# Antibody Fv designs against a helix-turn-helix protein

The target was a helix-turn-helix domain-containing protein from Gammaproteobacteria.

Target sequence: MSNQESYLRLLSESGLTQAQSAELITAVTQRPCSVRTVRSWLADSTKPSARPCPDWAIAALTKGITELSNT

Starting Fv, numbered sequentially along each chain: VH: EVQLQQSGAELVKPGASVKLSCTASGFDITEINMHWVKQRPEKGLEWIGRIFAGLDIAKYDPKFQDKATITADTSSNTAYLQLSSLTSEDTAVYYCAGQTDEGFAYWGQGTTLTVSS VL: DIQMTQSPASLSASVGETVTITCRASGNVLNWVAWYQQKQGKSPQLLVYNAANLEDGVPSRFSGSGSGTQYSLKINSLQPEDFGSYYCQHSVGIRITFGGGTKLEIK

In silico complex, binder last:
Amino acid sequence: MSNQESYLRLLSESGLTQAQSAELITAVTQRPCSVRTVRSWLADSTKPSARPCPDWAIAALTKGITELSNT
Amino acid sequence: EVQLQQSGAELVKPGASVKLSCTASGFDITEINMHWVKQRPEKGLEWIGRIFAGLDIAKYDPKFQDKATITADTSSNTAYLQLSSLTSEDTAVYYCAGQTDEGFAYWGQGTTLTVSS
Amino acid sequence: DIQMTQSPASLSASVGETVTITCRASGNVLNWVAWYQQKQGKSPQLLVYNAANLEDGVPSRFSGSGSGTQYSLKINSLQPEDFGSYYCQHSVGIRITFGGGTKLEIK
Repeated sequence: MSNQESYLRLLSESGLTQAQSAELITAVTQRPCSVRTVRSWLADSTKPSARPCPDWAIAALTKGITELSNT
Repeated sequence: EVQLQQSGAELVKPGASVKLSCTASGFDITEINMHWVKQRPEKGLEWIGRIFAGLDIAKYDPKFQDKATITADTSSNTAYLQLSSLTSEDTAVYYCAGQTDEGFAYWGQGTTLTVSS
Repeated sequence: DIQMTQSPASLSASVGETVTITCRASGNVLNWVAWYQQKQGKSPQLLVYNAANLEDGVPSRFSGSGSGTQYSLKINSLQPEDFGSYYCQHSVGIRITFGGGTKLEIK
């Protein structure tokens, strides 16, 4: 499963919007993550704005969702 | 120009099933969550569930888990709500809504369902 | 699961008055709170998102505020078109929860 597919699955299962996922990633990593960056990871690979979704984004989003569920 | 066009009013008997539709224009339903909301008079808005049509993943409020089935047909850009084993408690207006990063920004006009013997 | 307790359930006010509607969440909703207006016979319309951001086209007499578990919608200088029902909503987690609603009527 590609990281793009994994990211979309995490959003769908959790109910988070792309903007909310960027907020969680920012909180988990202490690194800025904008909704524009998330959109670039999810863009059709044929678009010039597309960027590969990195492994660390999947790990950070997964951690953020887990922490949100435990609070 | 975004629009959600819902199917017309339904009058059905108790025990039957009904399938309501919501067709989107101006955006692709695979890109966002599509939601269904029930409104009875005096009860306010109740969230039924959502579907992410891009992955065909549906989630429901536990109250509606055994009542509602949410599906989508991406080729027609249409989401569906099926309600089973209808009772008078299912008499309501049903809305579809599209979720953007801002919230439920797109709303259909509502479909009135009347369950009457 | 997080519940939203909205108050008051109904409110009578005159044109020109300022009113405040409140929502209390049973847990922290991370400012992921929206407010909707529903005029009689119409679909709901998004007014405020992320607790305090006005949706495009919404008059500036509307304002949202709050954090943690307490959120408010304020309407300054009520206009005739503002009468109707108002709902808060949170979107944290798998479930979406609406507040019970506030019916704002002309006095």

All structures and binding outcomes below were predicted by computer, and none was measured.

## VL Ser91His

VL Ser91, in CDR-L3, formed a hydrogen bond with target Gln20. With histidine there, the binder was predicted to engage the target less well, and the starting design remained the running best.

His91 gave up Gln20 to pack against target Gly15 and hydrogen-bond to its backbone. VH Ile57 lost contact with target Arg9, as did VL Trp32 with target Leu24. The ring may have been too bulky to fit without disturbing the wider interface.

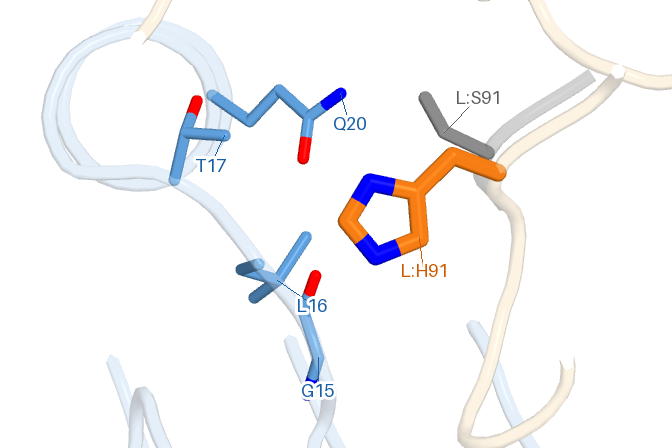
VL Ser91His beside target Gly15, Leu16, Thr17 and Gln20, with the old side chain gray, the new one orange and target residues blue. Dashes in these pictures mark polar contacts in a single prediction; some don't hold up in repeat predictions, and the text doesn't count them.

## VH Phe52Trp

VH Phe52, in CDR-H2, rested on Leu8 and Ser12 of a target helix. With tryptophan, the modelled binder appeared to hold the target less tightly, and the substitution was dropped.

Trp52 kept both contacts and also reached target Leu11. However, VH Ile57 came away from target Arg9, and VH Asp101 lost its hydrogen bond to the backbone of target Gln18. Accommodating the larger ring probably cost more than the added packing returned.

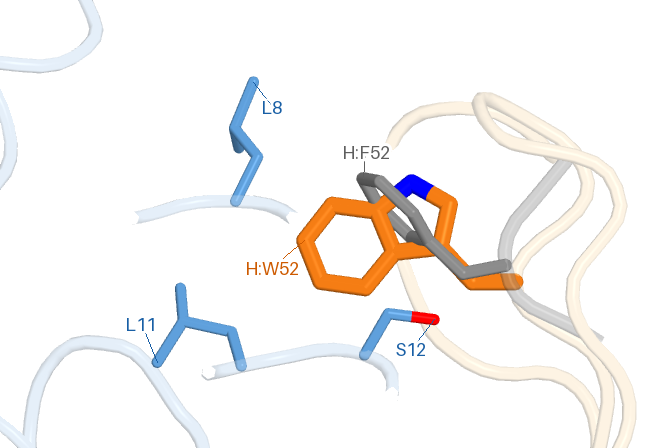
VH Phe52Trp with target Leu8, Leu11 and Ser12.

## VH Leu55Trp

VH Leu55, also in CDR-H2, lay against target Leu8 and Arg9. According to the model, tryptophan likely diminished binding, so leucine stayed.

Trp55 extended the contact to target Glu5. Meanwhile, VH Arg50 moved its hydrogen bond from the backbone of target Ser12 to that of Glu13, and VL Trp32 lost target Leu24. The extra bulk seemed to shift how the binder sat on the helix.

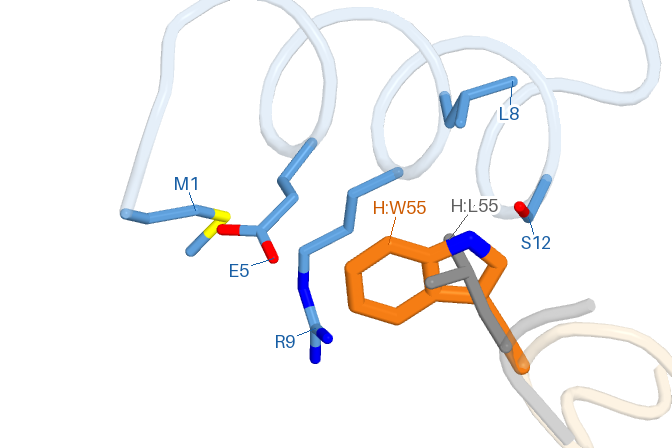
VH Leu55Trp with target Glu5, Leu8, Arg9 and Ser12.

## VL Leu30Val

VL Leu30, in CDR-L1, touched target Leu68. Engagement was predicted to be roughly preserved with valine, and the running best did not change.

The shorter side chain made no steady contact with the target, which suggested that this hydrophobic contact had contributed little.

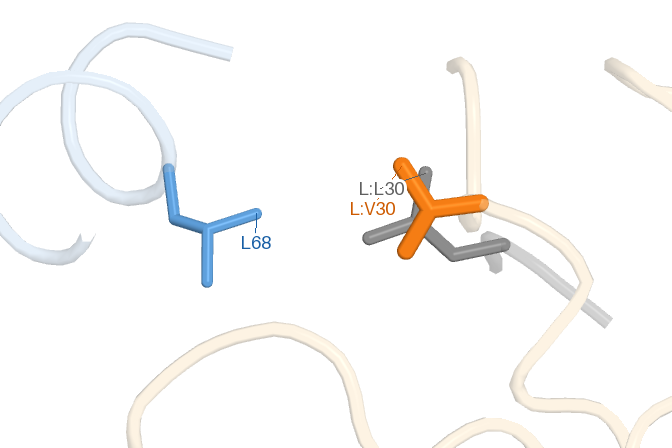
VL Leu30Val with target Leu68.

## VH Phe52Lys

This design replaced the VH Phe52 ring, which covered target Leu8 and Ser12, with lysine. The binder appeared to bind less tightly in the prediction, and the substitution was not kept.

Lys52 touched only Ser12, and VL Trp32 lost its packing against target Glu23 and Leu24. A long, charged side chain with no salt-bridge partner was probably a poor match for this uncharged patch.

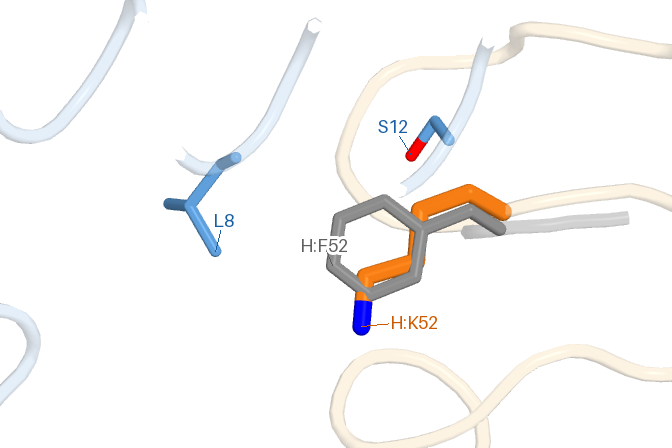
VH Phe52Lys with target Leu8 and Ser12.

## VL Ile94Met

VL Ile94, in CDR-L3, only grazed target Glu13 and Ser14. The model indicated that methionine had little effect on binding, so the starting design was retained.

Met94 was just as loosely engaged, and VL Trp32 lost target Leu24. Exchanging one hydrophobic residue for another apparently mattered little at so marginal a contact.

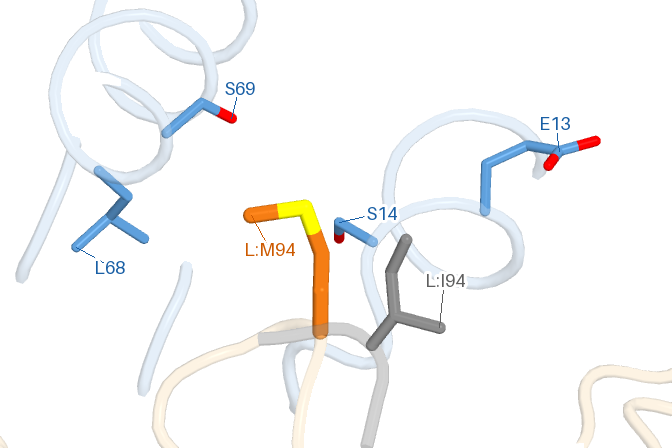
VL Ile94Met with target Glu13, Ser14, Leu68 and Ser69.

## VH Phe52His, Asp101Glu and Phe104Leu

This design made three VH substitutions at once. Phe52 had packed against target Leu8 and Ser12. Asp101, in CDR-H3, had hydrogen-bonded to target Thr17 and the backbone of Gln18 and Ala19, touched Ala19, and formed a salt bridge with target Arg39. Phe104, in the same loop, had no steady target contact. Together, the substitutions were predicted to enhance engagement, and this design became the running best.

His52 touched only Ser12, and Leu104 stayed clear of the target. Glu101 kept both backbone hydrogen bonds and packed against Thr17 and Gln18, but lost the Thr17 hydrogen bond and the salt bridge. VH Arg50 gained a hydrogen bond to the backbone of target Glu13 and VH Gln99 gained one to that of Gly15, while VL Ser91 lost its bond to Gln20.

Gln18 and Ala19 begin a helix, where exposed backbone amides favor a carboxylate, and glutamate may have reached them more comfortably. No design isolated any of the three substitutions, however, so none could be given the credit.

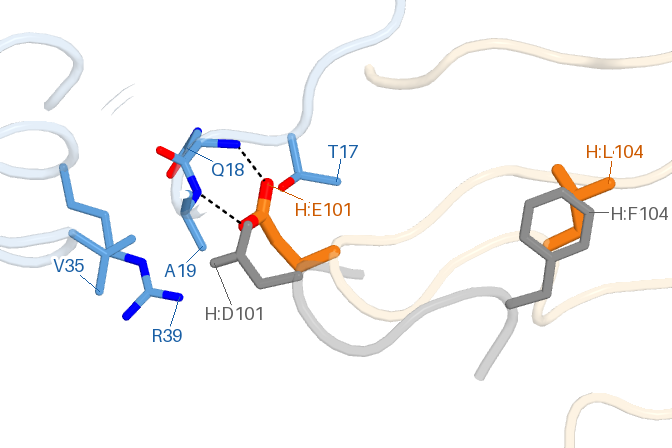
VH Asp101Glu and Phe104Leu with target Thr17, Gln18, Ala19, Val35 and Arg39.

## VH Leu55Thr

In the new running best, VH Leu55 still lay on target Leu8 and Arg9. With threonine, the computed binding appeared weaker, and leucine was retained.

Thr55 traded that packing for a hydrogen bond to target Ser12, and VH Lys59 lost its salt bridge with target Glu13. One polar contact seemed a poor exchange for leucine's nonpolar surface.

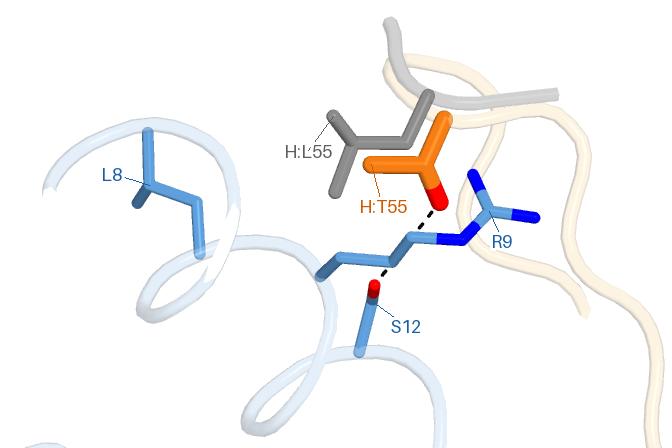
VH Leu55Thr with target Leu8, Arg9 and Ser12.

## VH Ala58Thr

VH Ala58, in CDR-H2, had no steady contact with the target. The model suggested that threonine enhanced binding, and the substitution joined the running best.

Thr58 made no steady contact either, and VL Trp32 lost packing against target Glu23 and Leu24. The contacts did not explain the gain, though an effect on loop shape was possible.

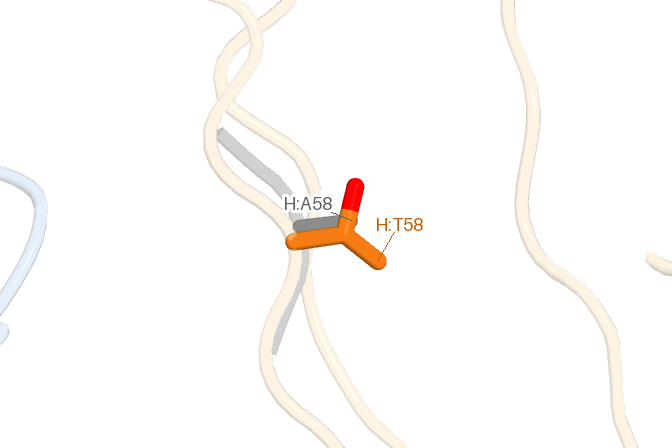
VH Ala58Thr, with no target residue close enough to be drawn.

## VH Leu55Asp

By now VH Leu55 both packed against target Leu8 and Arg9 and hydrogen-bonded to Arg9 through its own backbone. Aspartate was predicted to impair engagement severely and was discarded.

Asp55 lost these contacts and hydrogen-bonded to target Ser12 instead, while VH Arg50 lost its bond to the Ser12 backbone. No salt bridge formed with the nearby Arg9. The site appeared to need nonpolar packing more than an opposite charge.

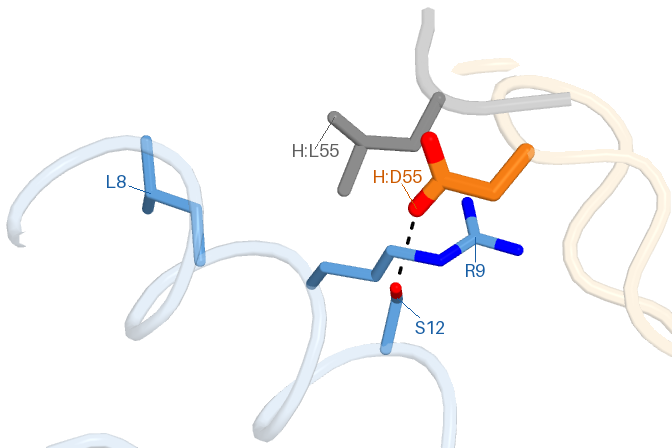
VH Leu55Asp with target Leu8, Arg9 and Ser12.

## VH Leu55Gly

This design removed the VH Leu55 side chain that covered target Leu8 and Arg9. With glycine, the modelled binder appeared to bind far less tightly, and the running best stood.

The backbone hydrogen bond to Arg9 survived, but the packing disappeared and VH Arg50 again lost target Ser12. VL Val92 gained contact with target Leu68 without making up the deficit. The result pointed to the leucine side chain itself as important.

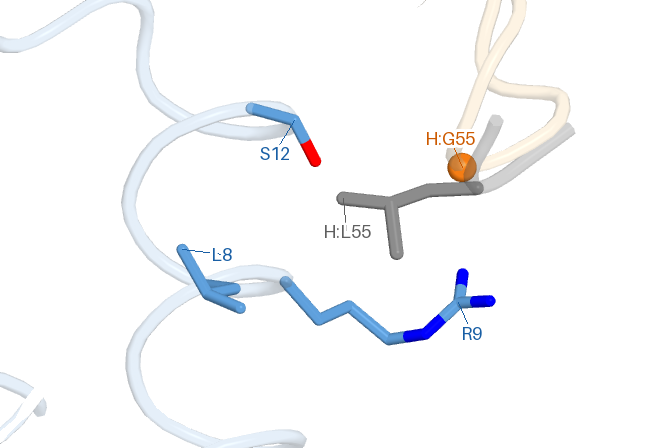
VH Leu55Gly with target Leu8, Arg9 and Ser12.

## VH Asn33Ser

VH Asn33, in CDR-H1, brushed target Ser12 and Gly15. By the model's estimate, serine likely strengthened binding, and it was carried forward.

Ser33 made only faint contact with Ser12. VL Trp32 regained target Leu24, while VH Gln99 lost its hydrogen bond to the target Gly15 backbone. The smaller residue may have relieved crowding, although the contacts gave no clear explanation.

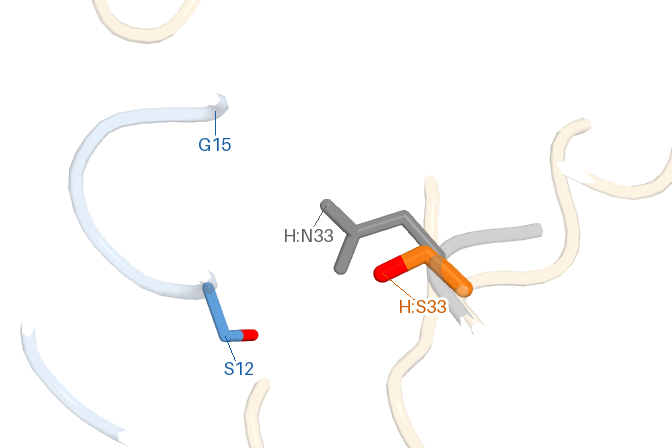
VH Asn33Ser with target Ser12 and Gly15.

## VH Leu55Ile

VH Leu55, still against target Leu8 and Arg9, was exchanged for its isomer isoleucine. Engagement was predicted to suffer, so the substitution was not adopted.

Ile55 kept the backbone hydrogen bond to Arg9 and packed against Arg9 and Ser12, but no longer reached Leu8. Hydrophobicity alone was apparently not enough: leucine, which branches farther from the backbone, seemed the better shape.

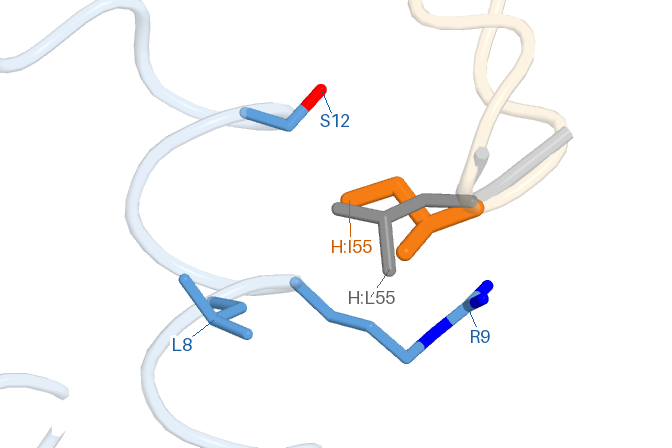
VH Leu55Ile with target Leu8, Arg9 and Ser12.

## VL Trp32Gly

VL Trp32, in CDR-L1, lay across target Leu16, Gln20, Leu24 and Leu68 and hydrogen-bonded to Glu23. With glycine, the binder appeared less tightly bound in the model, and tryptophan stayed.

Gly32 only grazed Gln20. VL Val92 picked up target Leu16, and VL Gly93 formed a backbone-to-backbone hydrogen bond with target Ser14. However, VH His52 and Ile57 both lost target Ser12, and VH Glu101 lost its bond to the target Ala19 backbone. The indole probably covered the leucine patch and helped steady the whole Fv.

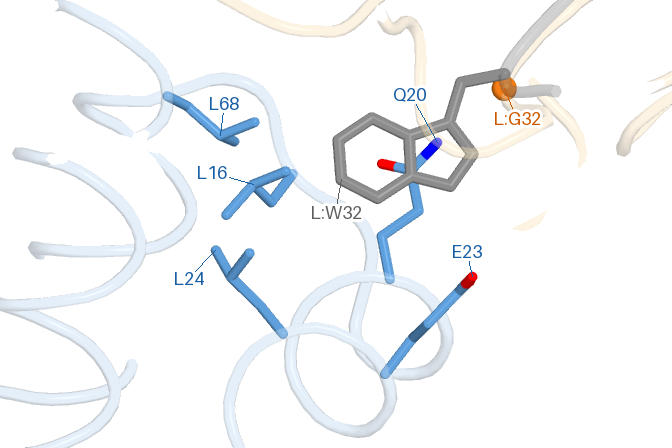
VL Trp32Gly with target Leu16, Gln20, Glu23, Leu24 and Leu68.

## VL Val92Arg

VL Val92, in CDR-L3, was only in light contact with target Leu68. The prediction was that arginine enhanced binding, and this design became the running best.

Arg92 packed against Leu68 and hydrogen-bonded to its backbone and to target Thr71. Arginine's length likely let it reach the end of the target's last helix, where exposed carbonyls welcome a positively charged donor.

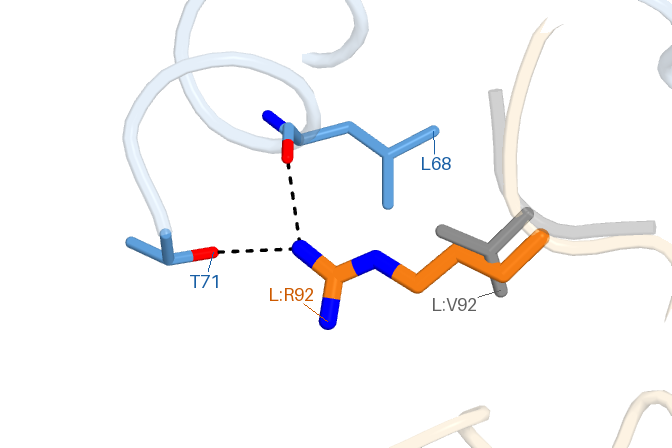
VL Val92Arg with target Leu68 and Thr71.

## VH Ser33Phe

VH Ser33 scarcely touched target Ser12. Phenylalanine was predicted to impair engagement greatly, so serine was kept.

Phe33 packed against target Ser12 and Gly15, but VH Arg50 lost its hydrogen bond to the Ser12 backbone and VH Ile57 lost target Arg9. The ring probably wedged the surfaces apart, consistent with the earlier gain from a smaller residue here.

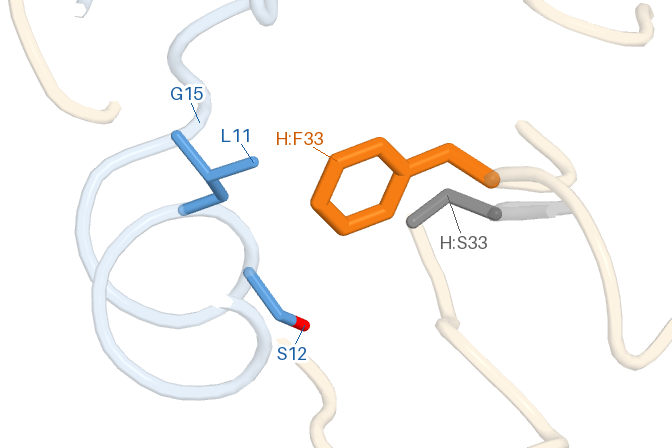
VH Ser33Phe with target Leu11, Ser12 and Gly15.

## VH His52Ser

VH His52 rested against target Ser12. With serine, the modelled binder appeared to bind about as tightly, and the running best kept histidine.

Ser52 replaced the packing with a hydrogen bond to Ser12. A ring was apparently unnecessary here, since a small, neutral polar residue served about as well.

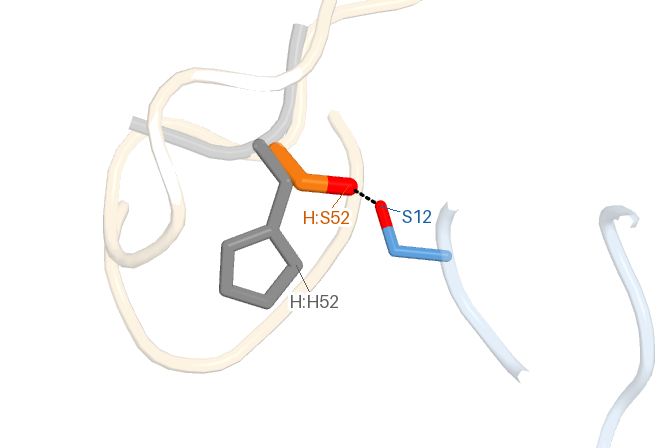
VH His52Ser with target Ser12.

## The best design

The best design carried VH Asn33Ser, Phe52His, Ala58Thr, Asp101Glu and Phe104Leu, together with VL Val92Arg. It was predicted to bind far better than the starting Fv, and its interface was modelled with confidence.

Final sequences: VH: EVQLQQSGAELVKPGASVKLSCTASGFDITEISMHWVKQRPEKGLEWIGRIHAGLDITKYDPKFQDKATITADTSSNTAYLQLSSLTSEDTAVYYCAGQTEEGLAYWGQGTTLTVSS VL: DIQMTQSPASLSASVGETVTITCRASGNVLNWVAWYQQKQGKSPQLLVYNAANLEDGVPSRFSGSGSGTQYSLKINSLQPEDFGSYYCQHSRGIRITFGGGTKLEIK

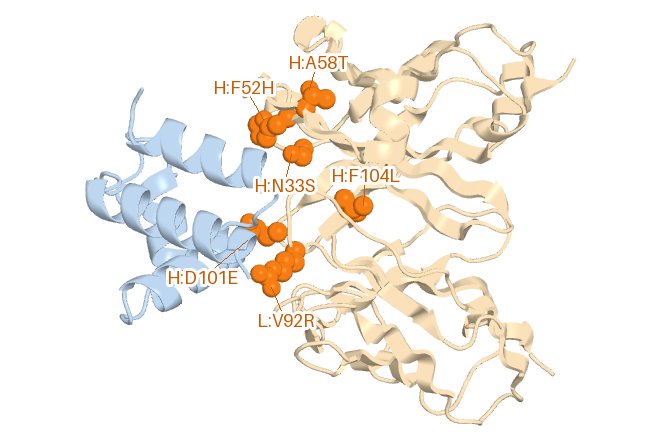
The final complex, with the target pale blue, the binder pale orange and the side chains that differ from the start shown as orange spheres.

## What the predictions favored

Along the target helix from Leu8 to Glu13, the predictions favored leucine at VH 55, packed against Leu8 and Arg9. Larger, smaller, polar and differently branched replacements all fared worse. VH Arg50 bonded to the Ser12 backbone, VH Ile57 supplied nonpolar packing and VH Lys59 paired with Glu13, although these three were never varied. VH 33 did best with a small residue, and VH 52 accepted histidine or serine.

Elsewhere, a carboxylate at VH 101 held the backbone of target Gln18 and Ala19 both before and after its substitution. The predictions favored tryptophan at VL 32 over the target's leucine patch, with a hydrogen bond to Glu23, and a long, positively charged donor at VL 92 reaching target Leu68 and Thr71. Threonine at VH 58 helped without touching the target, while VL 30 and VL 94 tolerated conservative substitutions.

The changes to avoid were added bulk at VH 33, VH 52, VH 55 or VL 91, lysine at VH 52, and removal of the side chain at VH 55 or VL 32. New contacts did not reliably improve predicted binding when established ones were lost elsewhere.